# Fitting a minibinder to a NifU N-terminal domain

A phenylalanine on a short helix stood at the centre of this site, flanked by a leucine and facing across toward a tyrosine at the end of a strand. The target was a NIF system FeS cluster assembly NifU N-terminal domain-containing protein from Gammaproteobacteria, and the binder was a helical minibinder of 82 residues. Every structure here, and every gain, loss or tie, was estimated by computation and not measured.

Target sequence: MSSRNAVIDRFLTPAHAAADSDIDQWHNESVQQTPGADAWCRLLVQPVCAHSYRARFWAYGPPAVIAAADWLCEQVERDGIEVTARIKPGDVAAALDLAASERHIGILVIDALATAASNLGR

Starting binder: MLTKKELAAKIREPRAWLEENAPEVEEALVDALAPMLEGGPPDPDGIERALDRMSPPVREEFKRRRPKLYDVLSQAVRAKRR

In silico complex, binder last:
């Protein structure tokens, strides 16, 4: 019950939501979509300098999708793209206290990040 | 469980500006977002109608006060055109 508040709070105040103008300026992105569900996530990752990144998201679906994408962008900006080797879908679920029925959301956003990391031209 | 009243309070932070200046817009927005109280996606058609009810000055002030919320709402409306 109270765990839904954390998800809703991130949905309503998502620090890393992409503005329309951000999307036109970015070169590395990943789009993941849950088959048969109306949910998708696009992560935009841009190097700023060595080991420092700017991360934004464009996502649609249940509010946990927006919350998960926002949390993950926060991790990338704090700890670098190297988080892709450490953070698993279960970590997303634990950070947001997601229900078992929402486990696929962690998979969605982690897959988007892994693809974005792969696309950074390295 | 989060109620519609609590959702409205979160939308109107920090100062209840929307309630004072465009209460019918606030009501429409709360109704469009209500599905997320049960874990579902918000209603993009409802979001679009709520944004369209804003006069240009109200829309600009909302964007200024809640820029990231506005971005998410805009994303939902654009997603329905895919």
């Amino acid at each position: 019950m109270s765990s839904r508040n954390a998800v809703i709070d991130r949905f309503l105040t998502p620090a890393h939501a992409a503005a329309d103008s951000d999307i036109d300026q970015w070169h590395n992105e990943s789009v993941q979509q849950t088959p048969g569900a109306d949910a998708w996530c696009r992560l935009l990752v841009q190097p700023v300098c060595a080991h420092s990144y700017r991360a934004r998201f464009w996502a649609y679906g249940p509010p946990a999708v927006i919350a998960a994408a926002d949390w993950l962008c926060e991790q990338v900006e704090r700890d670098g793209i190297e988080v892709t080797a450490r953070i698993k879908p279960g970590d997303v679920a634990a950070a947001l206290d997601l229900a078992a029925s929402e486990r696929h959301i962690g998979i969605l956003v982690i897959d988007a990040l892994a693809t974005a990391a792969s696309n950074l031209g390295r | 469980m989060l109620t519609k009243k609590e959702l409205a309070a979160k939308i109107r932070e920090p100062r209840a500006w929307l309630e004072e200046n465009a209460p019918e817009v606030e009501e429409a927005l709360v109704d469009a977002l209500a599905p997320m109280l049960e874990g579902g996606p918000p209603d993009p058609d409802g979001i679009e109608r709520a944004l369209d009810r804003m006069s240009p000055p109200v829309r600009e002030e909302f964007k200024r006060r809640r820029p990231k919320l506005y971005d998410v709402l805009s994303q939902a409306v654009r997603a329905k055109r895919r």

Each mutant was built on the baseline, meaning the best design up to that point, and compared with it. All edits were to the binder.

## Around the target's F11 and L12

The mutant R66→W + L69→E was predicted to bind far worse. In the baseline, loop residue R66 hydrogen-bonded to the backbone of the target's L12, while L69, on the binder's last helix, lay against that same leucine. The mutant could not be placed reliably, so its contacts were unknown. A carboxylate beside a nonpolar side chain was a plausible cost, but the tryptophan may have contributed.

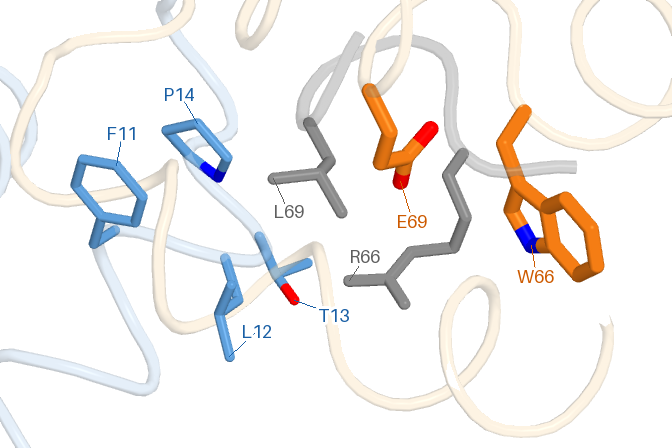
L69→E + R66→W laid onto the baseline pose near target F11, L12, T13 and P14, with old side chains gray, new ones orange and target residues blue. Each close-up shows one of several predicted models, with close polar atoms joined by dashes; the description keeps to bonds found in a majority of the models.

P42→D + R66→Y + Q75→N also scored far below the baseline. The binder's P42 had rested on the target's F11, and Q75, on the last helix, had hydrogen-bonded to the target backbone at A18, F57 and A59. No trustworthy complex emerged. Aspartate would suit an aromatic neighbour poorly, asparagine might fall short of the backbone, and tyrosine replaced the arginine that reached L12.

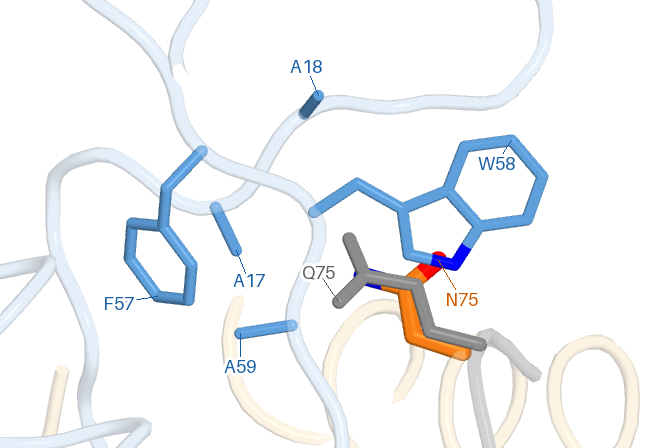
Q75→N laid onto the baseline pose, beside target A17, A18, F57, W58 and A59.

I11→V + P41→V + R66→K was less likely to bind, by the model. The binder's I11, in its first helix, had only grazed the target's L12, and its loop residue P41 had sat against the target's G61. Even the conservative lysine would offer different hydrogen-bond geometry from arginine, but with the pose uncertain, no single cause could be identified.

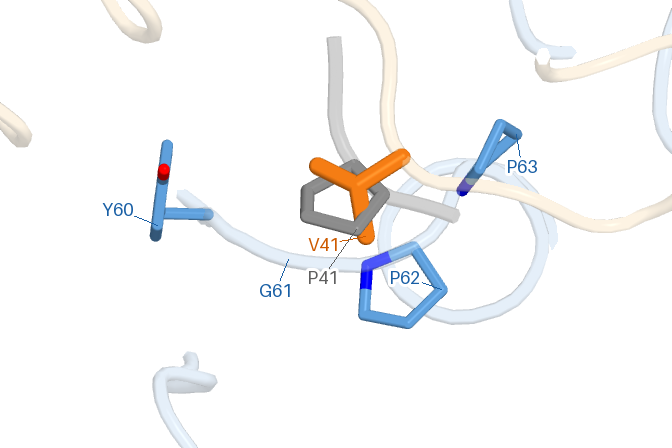
P41→V near target Y60, G61, P62 and P63.

M36→Y + V72→W was predicted to diminish binding. M36, in the binder's third helix, had touched the target's I8, F11 and P63, while V72, in the last helix, fitted among F11, P14 and I66. The model found no dependable arrangement for the mutant, perhaps because two large, rigid rings crowded an already occupied patch.

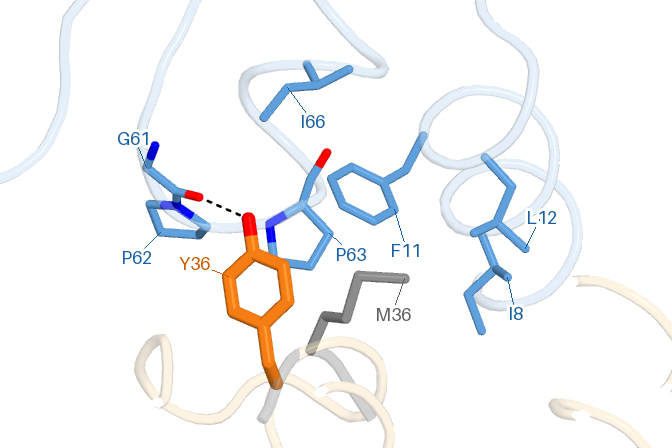
M36→Y among target I8, F11, L12, G61, P62, P63 and I66.

## The last helix and the neighbouring loop

With D71→N + V72→T + R78→K, the design scored below the baseline. Along the last helix, D71 had touched the target's A19, and R78 had lain against W58 and formed a salt bridge with D20. The new pose was too uncertain to read. Threonine resembles valine in shape but carries a hydroxyl, which may have been unwelcome in the nonpolar niche beside the target's F11.

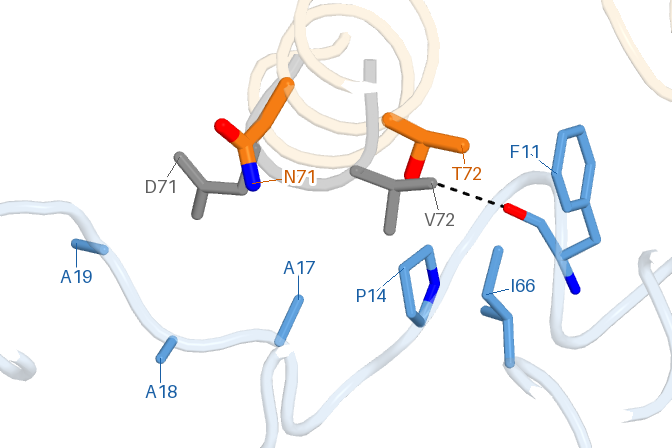
V72→T + D71→N near target F11, P14, A17, A18, A19 and I66.

P41→K + R82→Q was predicted to bind worse. The binder's P41 had met the target's G61, and its terminal R82 had leaned on the target's W40. Again the complex was poorly defined. Lysine could have loosened the loop, and glutamine gave up a positive charge next to an aromatic ring.

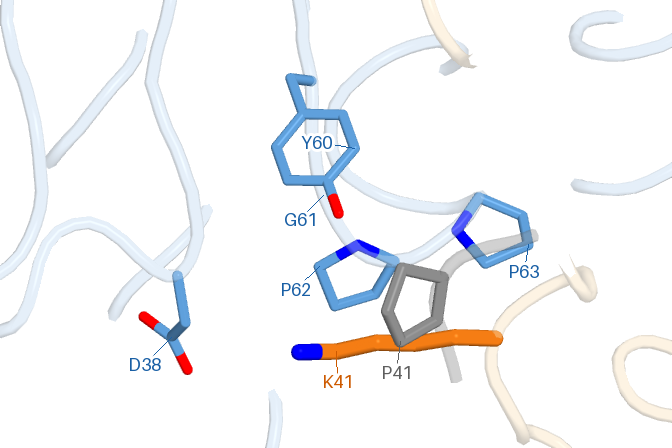
P41→K near target D38, Y60, G61, P62 and P63.

The model judged P41→L + Q75→R less likely to bind. These edits removed the proline facing the target's G61 and the amide that bonded to its backbone, and no reliable pose remained. Arginine is longer than glutamine and cannot accept hydrogen bonds through its side chain, so it may have fitted that recess badly.

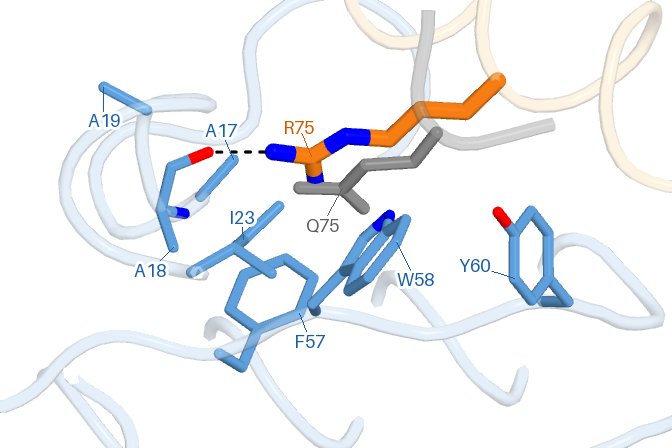
Q75→R beside target A17, A18, A19, I23, F57, W58 and Y60.

L2→N + Q75→M scored about level with the baseline and was not kept. Near the binder's N terminus, L2 had contacted the target's N5 and I8, whereas asparagine merely brushed S2 and R4. Methionine traded the glutamine's hydrogen bonds for nonpolar contact with the target's F57, W58 and I66. The binder's R66 also lost its bond to L12, and A76 its contact with Y60. The tie suggested that an unbranched, uncharged side chain of similar length could substitute at position 75.

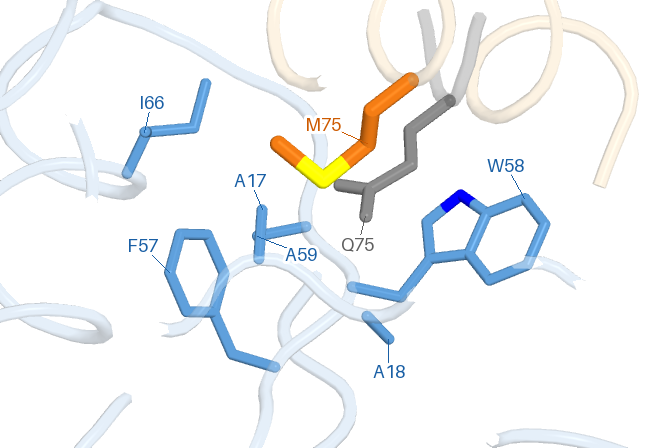
Q75→M among target A17, A18, F57, W58, A59 and I66.

G40→R + D71→A was predicted to bind better and became the baseline. Loop position 40 only skimmed the target's P62 and P63, whether glycine or arginine. Alanine at 71 exchanged contact with the target's A19 for a light touch on A17 and A18, and the binder's R78 no longer pressed against D20. The contacts did not explain the gain. Alanine's preference for helices, or removal of an acid near the target's D20, might have helped.

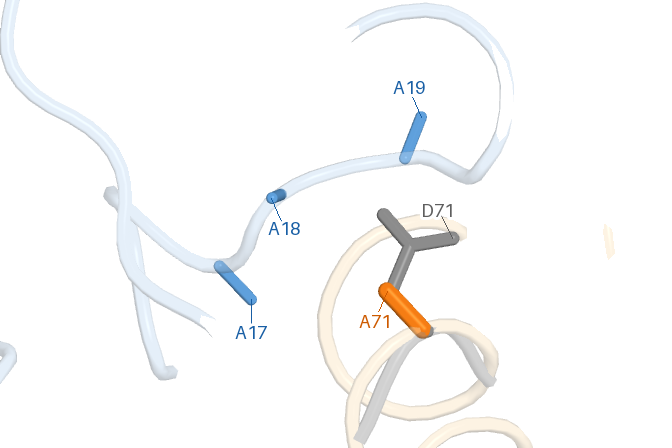
D71→A beside target A17, A18 and A19.

## The patch between the target's F11 and Y60

K10→Y + M36→F was predicted to diminish binding sharply. K10, in the first helix, had formed a salt bridge with the target's D9 and touched L12. Tyrosine instead hydrogen-bonded to D9 and T13 and lay against I8, L12 and T13. Phenylalanine at 36 kept F11 and P63, left I8, and reached L12 and I66. Despite fresh contacts elsewhere, the binder's L33 and P42 both came off F11, and R66 lost its hydrogen bond. The added bulk may have displaced a better fit, and the lost charge pair may also have mattered.

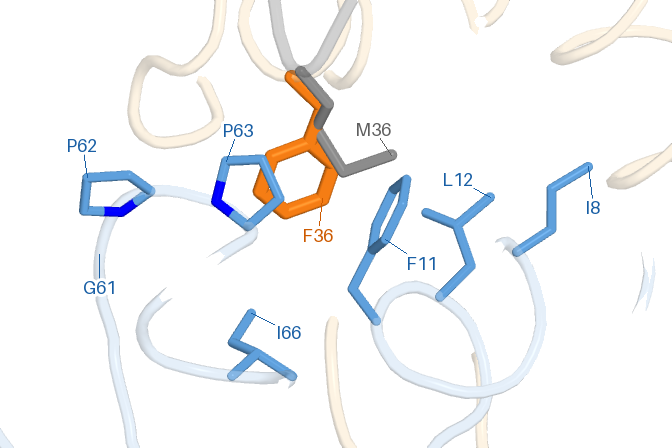
M36→F among target I8, F11, L12, G61, P62, P63 and I66.

P44→V + A76→L scored below the baseline. Both original residues, in the fourth and last helices respectively, had touched the target's Y60. Valine made no lasting contact, while leucine extended to F11 and I66 as well. The binder's P42 shifted from F11 to P63, P41 left G61, and Q75 lost its bond to A59, suggesting that the new packing came at its neighbours' expense.

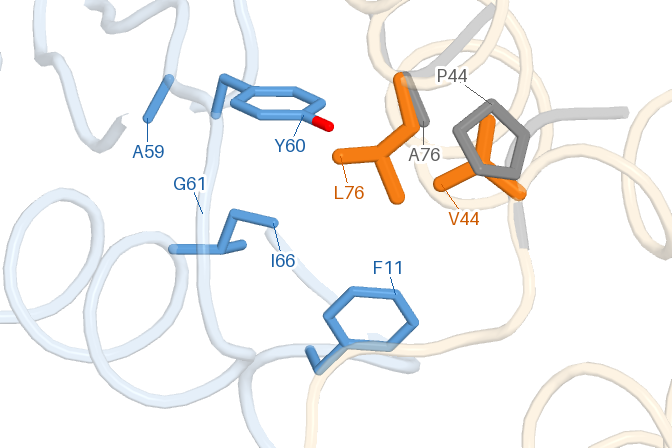
A76→L + P44→V near target F11, A59, Y60, G61 and I66.

L33→V + P44→A was far less likely to bind, by the model. The binder's L33 had reached from the third helix to the target's F11, and P44 had met Y60. No credible pose was obtained. Shrinking both side chains may have withdrawn support from both aromatic rings at once.

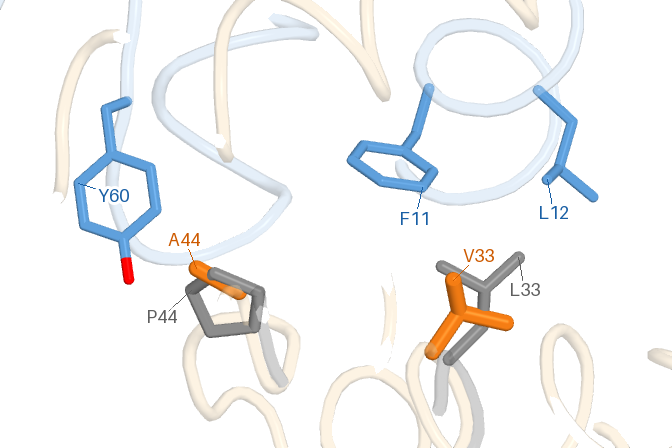
L33→V + P44→A near target F11, L12 and Y60.

R40→L + P41→I + A76→I left predicted binding essentially unchanged, and the baseline stayed. Leucine remained marginal, just brushing the target's P63, and isoleucine at 41 preserved the proline's contacts with Y60, G61 and P62. Isoleucine at 76 added F11 and I66 to its Y60 contact. The binder's M36 gained L12, but P44 left Y60. Proline was thus not essential at 41, and a larger residue at 76 could be accommodated, at least in this combination.

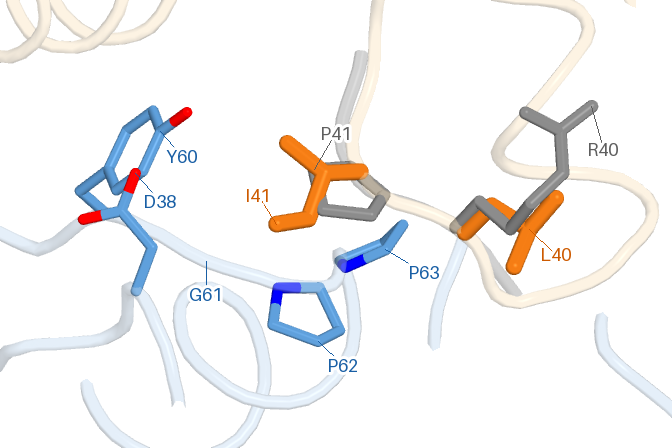
P41→I + R40→L near target D38, Y60, G61, P62 and P63.

L33→V + L69→M + A76→F was predicted to bind worse. Valine lost touch with the target's F11, and methionine held L12 only lightly. Phenylalanine spanned F11, Y60 and I66, but the binder's V72 came away from F11 and R66 lost its hydrogen bond. New contacts, including a backbone bond from Q75 to the target's W58, apparently did not make up for the disturbance around F11 and L12.

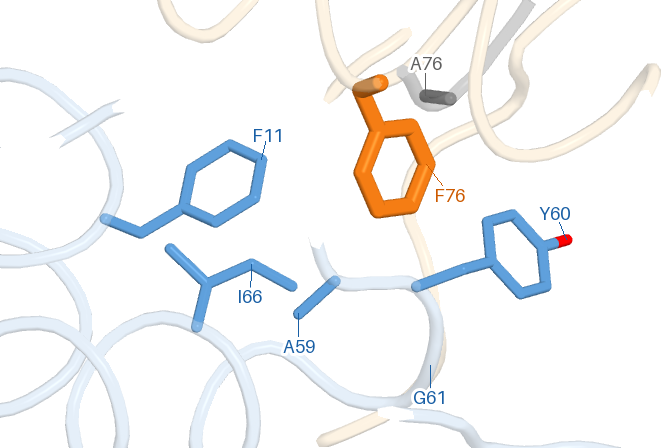
A76→F among target F11, A59, Y60, G61 and I66.

R40→Q + P42→I scored below the baseline. Glutamine lost the arginine's faint contact with the target. P42 had touched the target's F11 and hydrogen-bonded through its backbone to Y60; isoleucine kept F11 and added P63, but lacked that bond. Although the binder's M36, K68 and L73 gained contacts, P41 left G61 and P62, and P44 left Y60. The proline had probably helped shape this loop to the target.

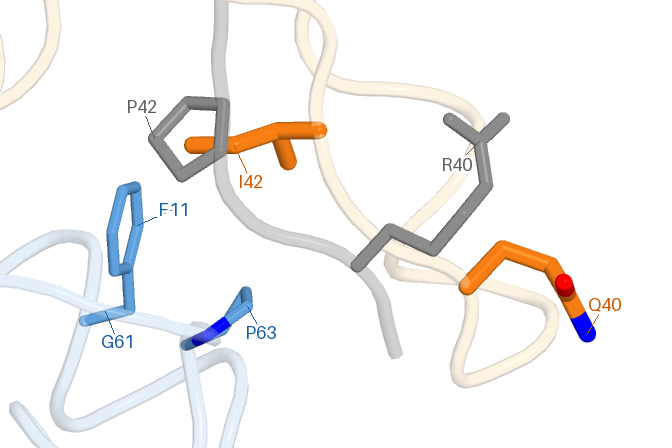
P42→I + R40→Q near target F11, G61 and P63.

## The rim and beyond

A16→G + E26→F + E38→D was predicted to boost binding, and all three edits were carried forward. Position 16, in the second helix, and position 26, in the third, had no sustained target contact before or after. The binder's new D38 came faintly into reach of the target's R4, and its I11 settled against L12. An acid near an arginine was chemically reasonable, but so slight a contact could not account for the gain with any certainty.

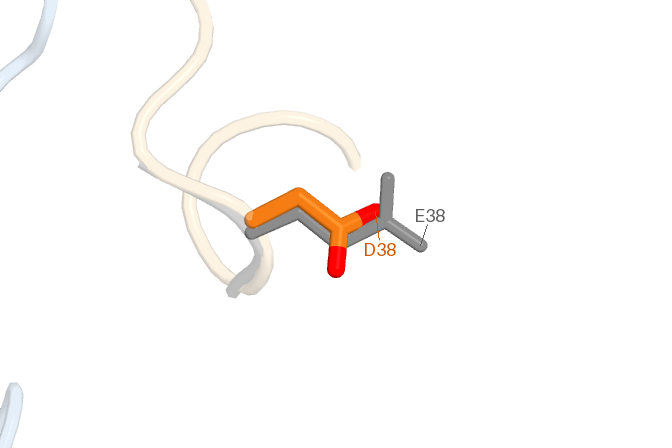
The binder's E38→D, with no target residue close enough to be drawn.

R15→L + S74→M was predicted to bind far better and became the baseline. Neither loop position 15 nor position 74, on the last helix, consistently touched the target in either form. Elsewhere, the binder's K68 gained packing with the target's A17 and V72 with F57, while K10 left L12 and R66 lost its bond to that residue. The contacts did not explain so large an effect; the nonpolar replacements may have steadied the binder's own fold.

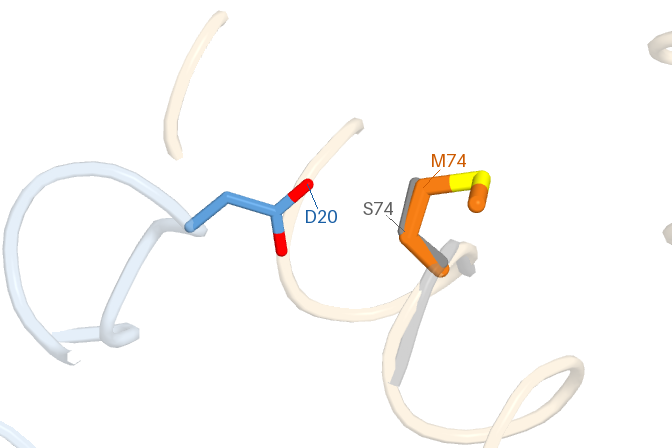
S74→M, shown with target D20.

## What the target wants

The best design overall carried R15→L + A16→G + E26→F + E38→D + G40→R + D71→A + S74→M. It scored far above the starting binder, with a confidently modelled interface.

Final binder: MLTKKELAAKIREPLGWLEENAPEVFEALVDALAPMLDGRPPDPDGIERALDRMSPPVREEFKRRRPKLYAVLMQAVRAKRR

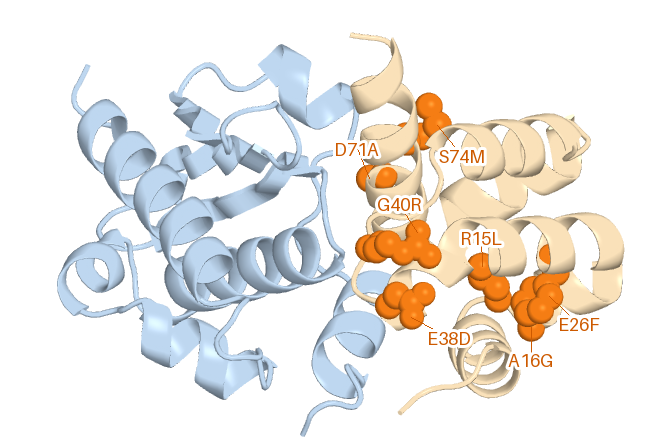
The final complex, with the target pale blue, the binder pale orange and side chains that differ from the start as orange spheres.

The predictions favored moderately sized nonpolar side chains around the target's F11 and L12: the binder's L33, M36, P42, L69 and V72. They favored covering the target's Y60 with the proline-rich stretch from P41 to P44, together with A76 and A79, although isoleucine was tolerated at 41 and 76. At the polar edges, the best design kept K10 paired with the target's D9, R78 with D20, and Q75 bonded to the backbone, where methionine was a possible substitute. R66's hydrogen bond appeared dispensable.

The predictions disfavored mutants that put aromatic rings at 36, 72 or 76, placed acids at 42 or 69, shortened L33, replaced P42 or P44, or brought a hydroxyl to 72. Since edits always came in groups, these cautions apply to combinations and only tentatively to single residues. The predicted gains came from preserving the central contacts while editing the rim and positions away from the target.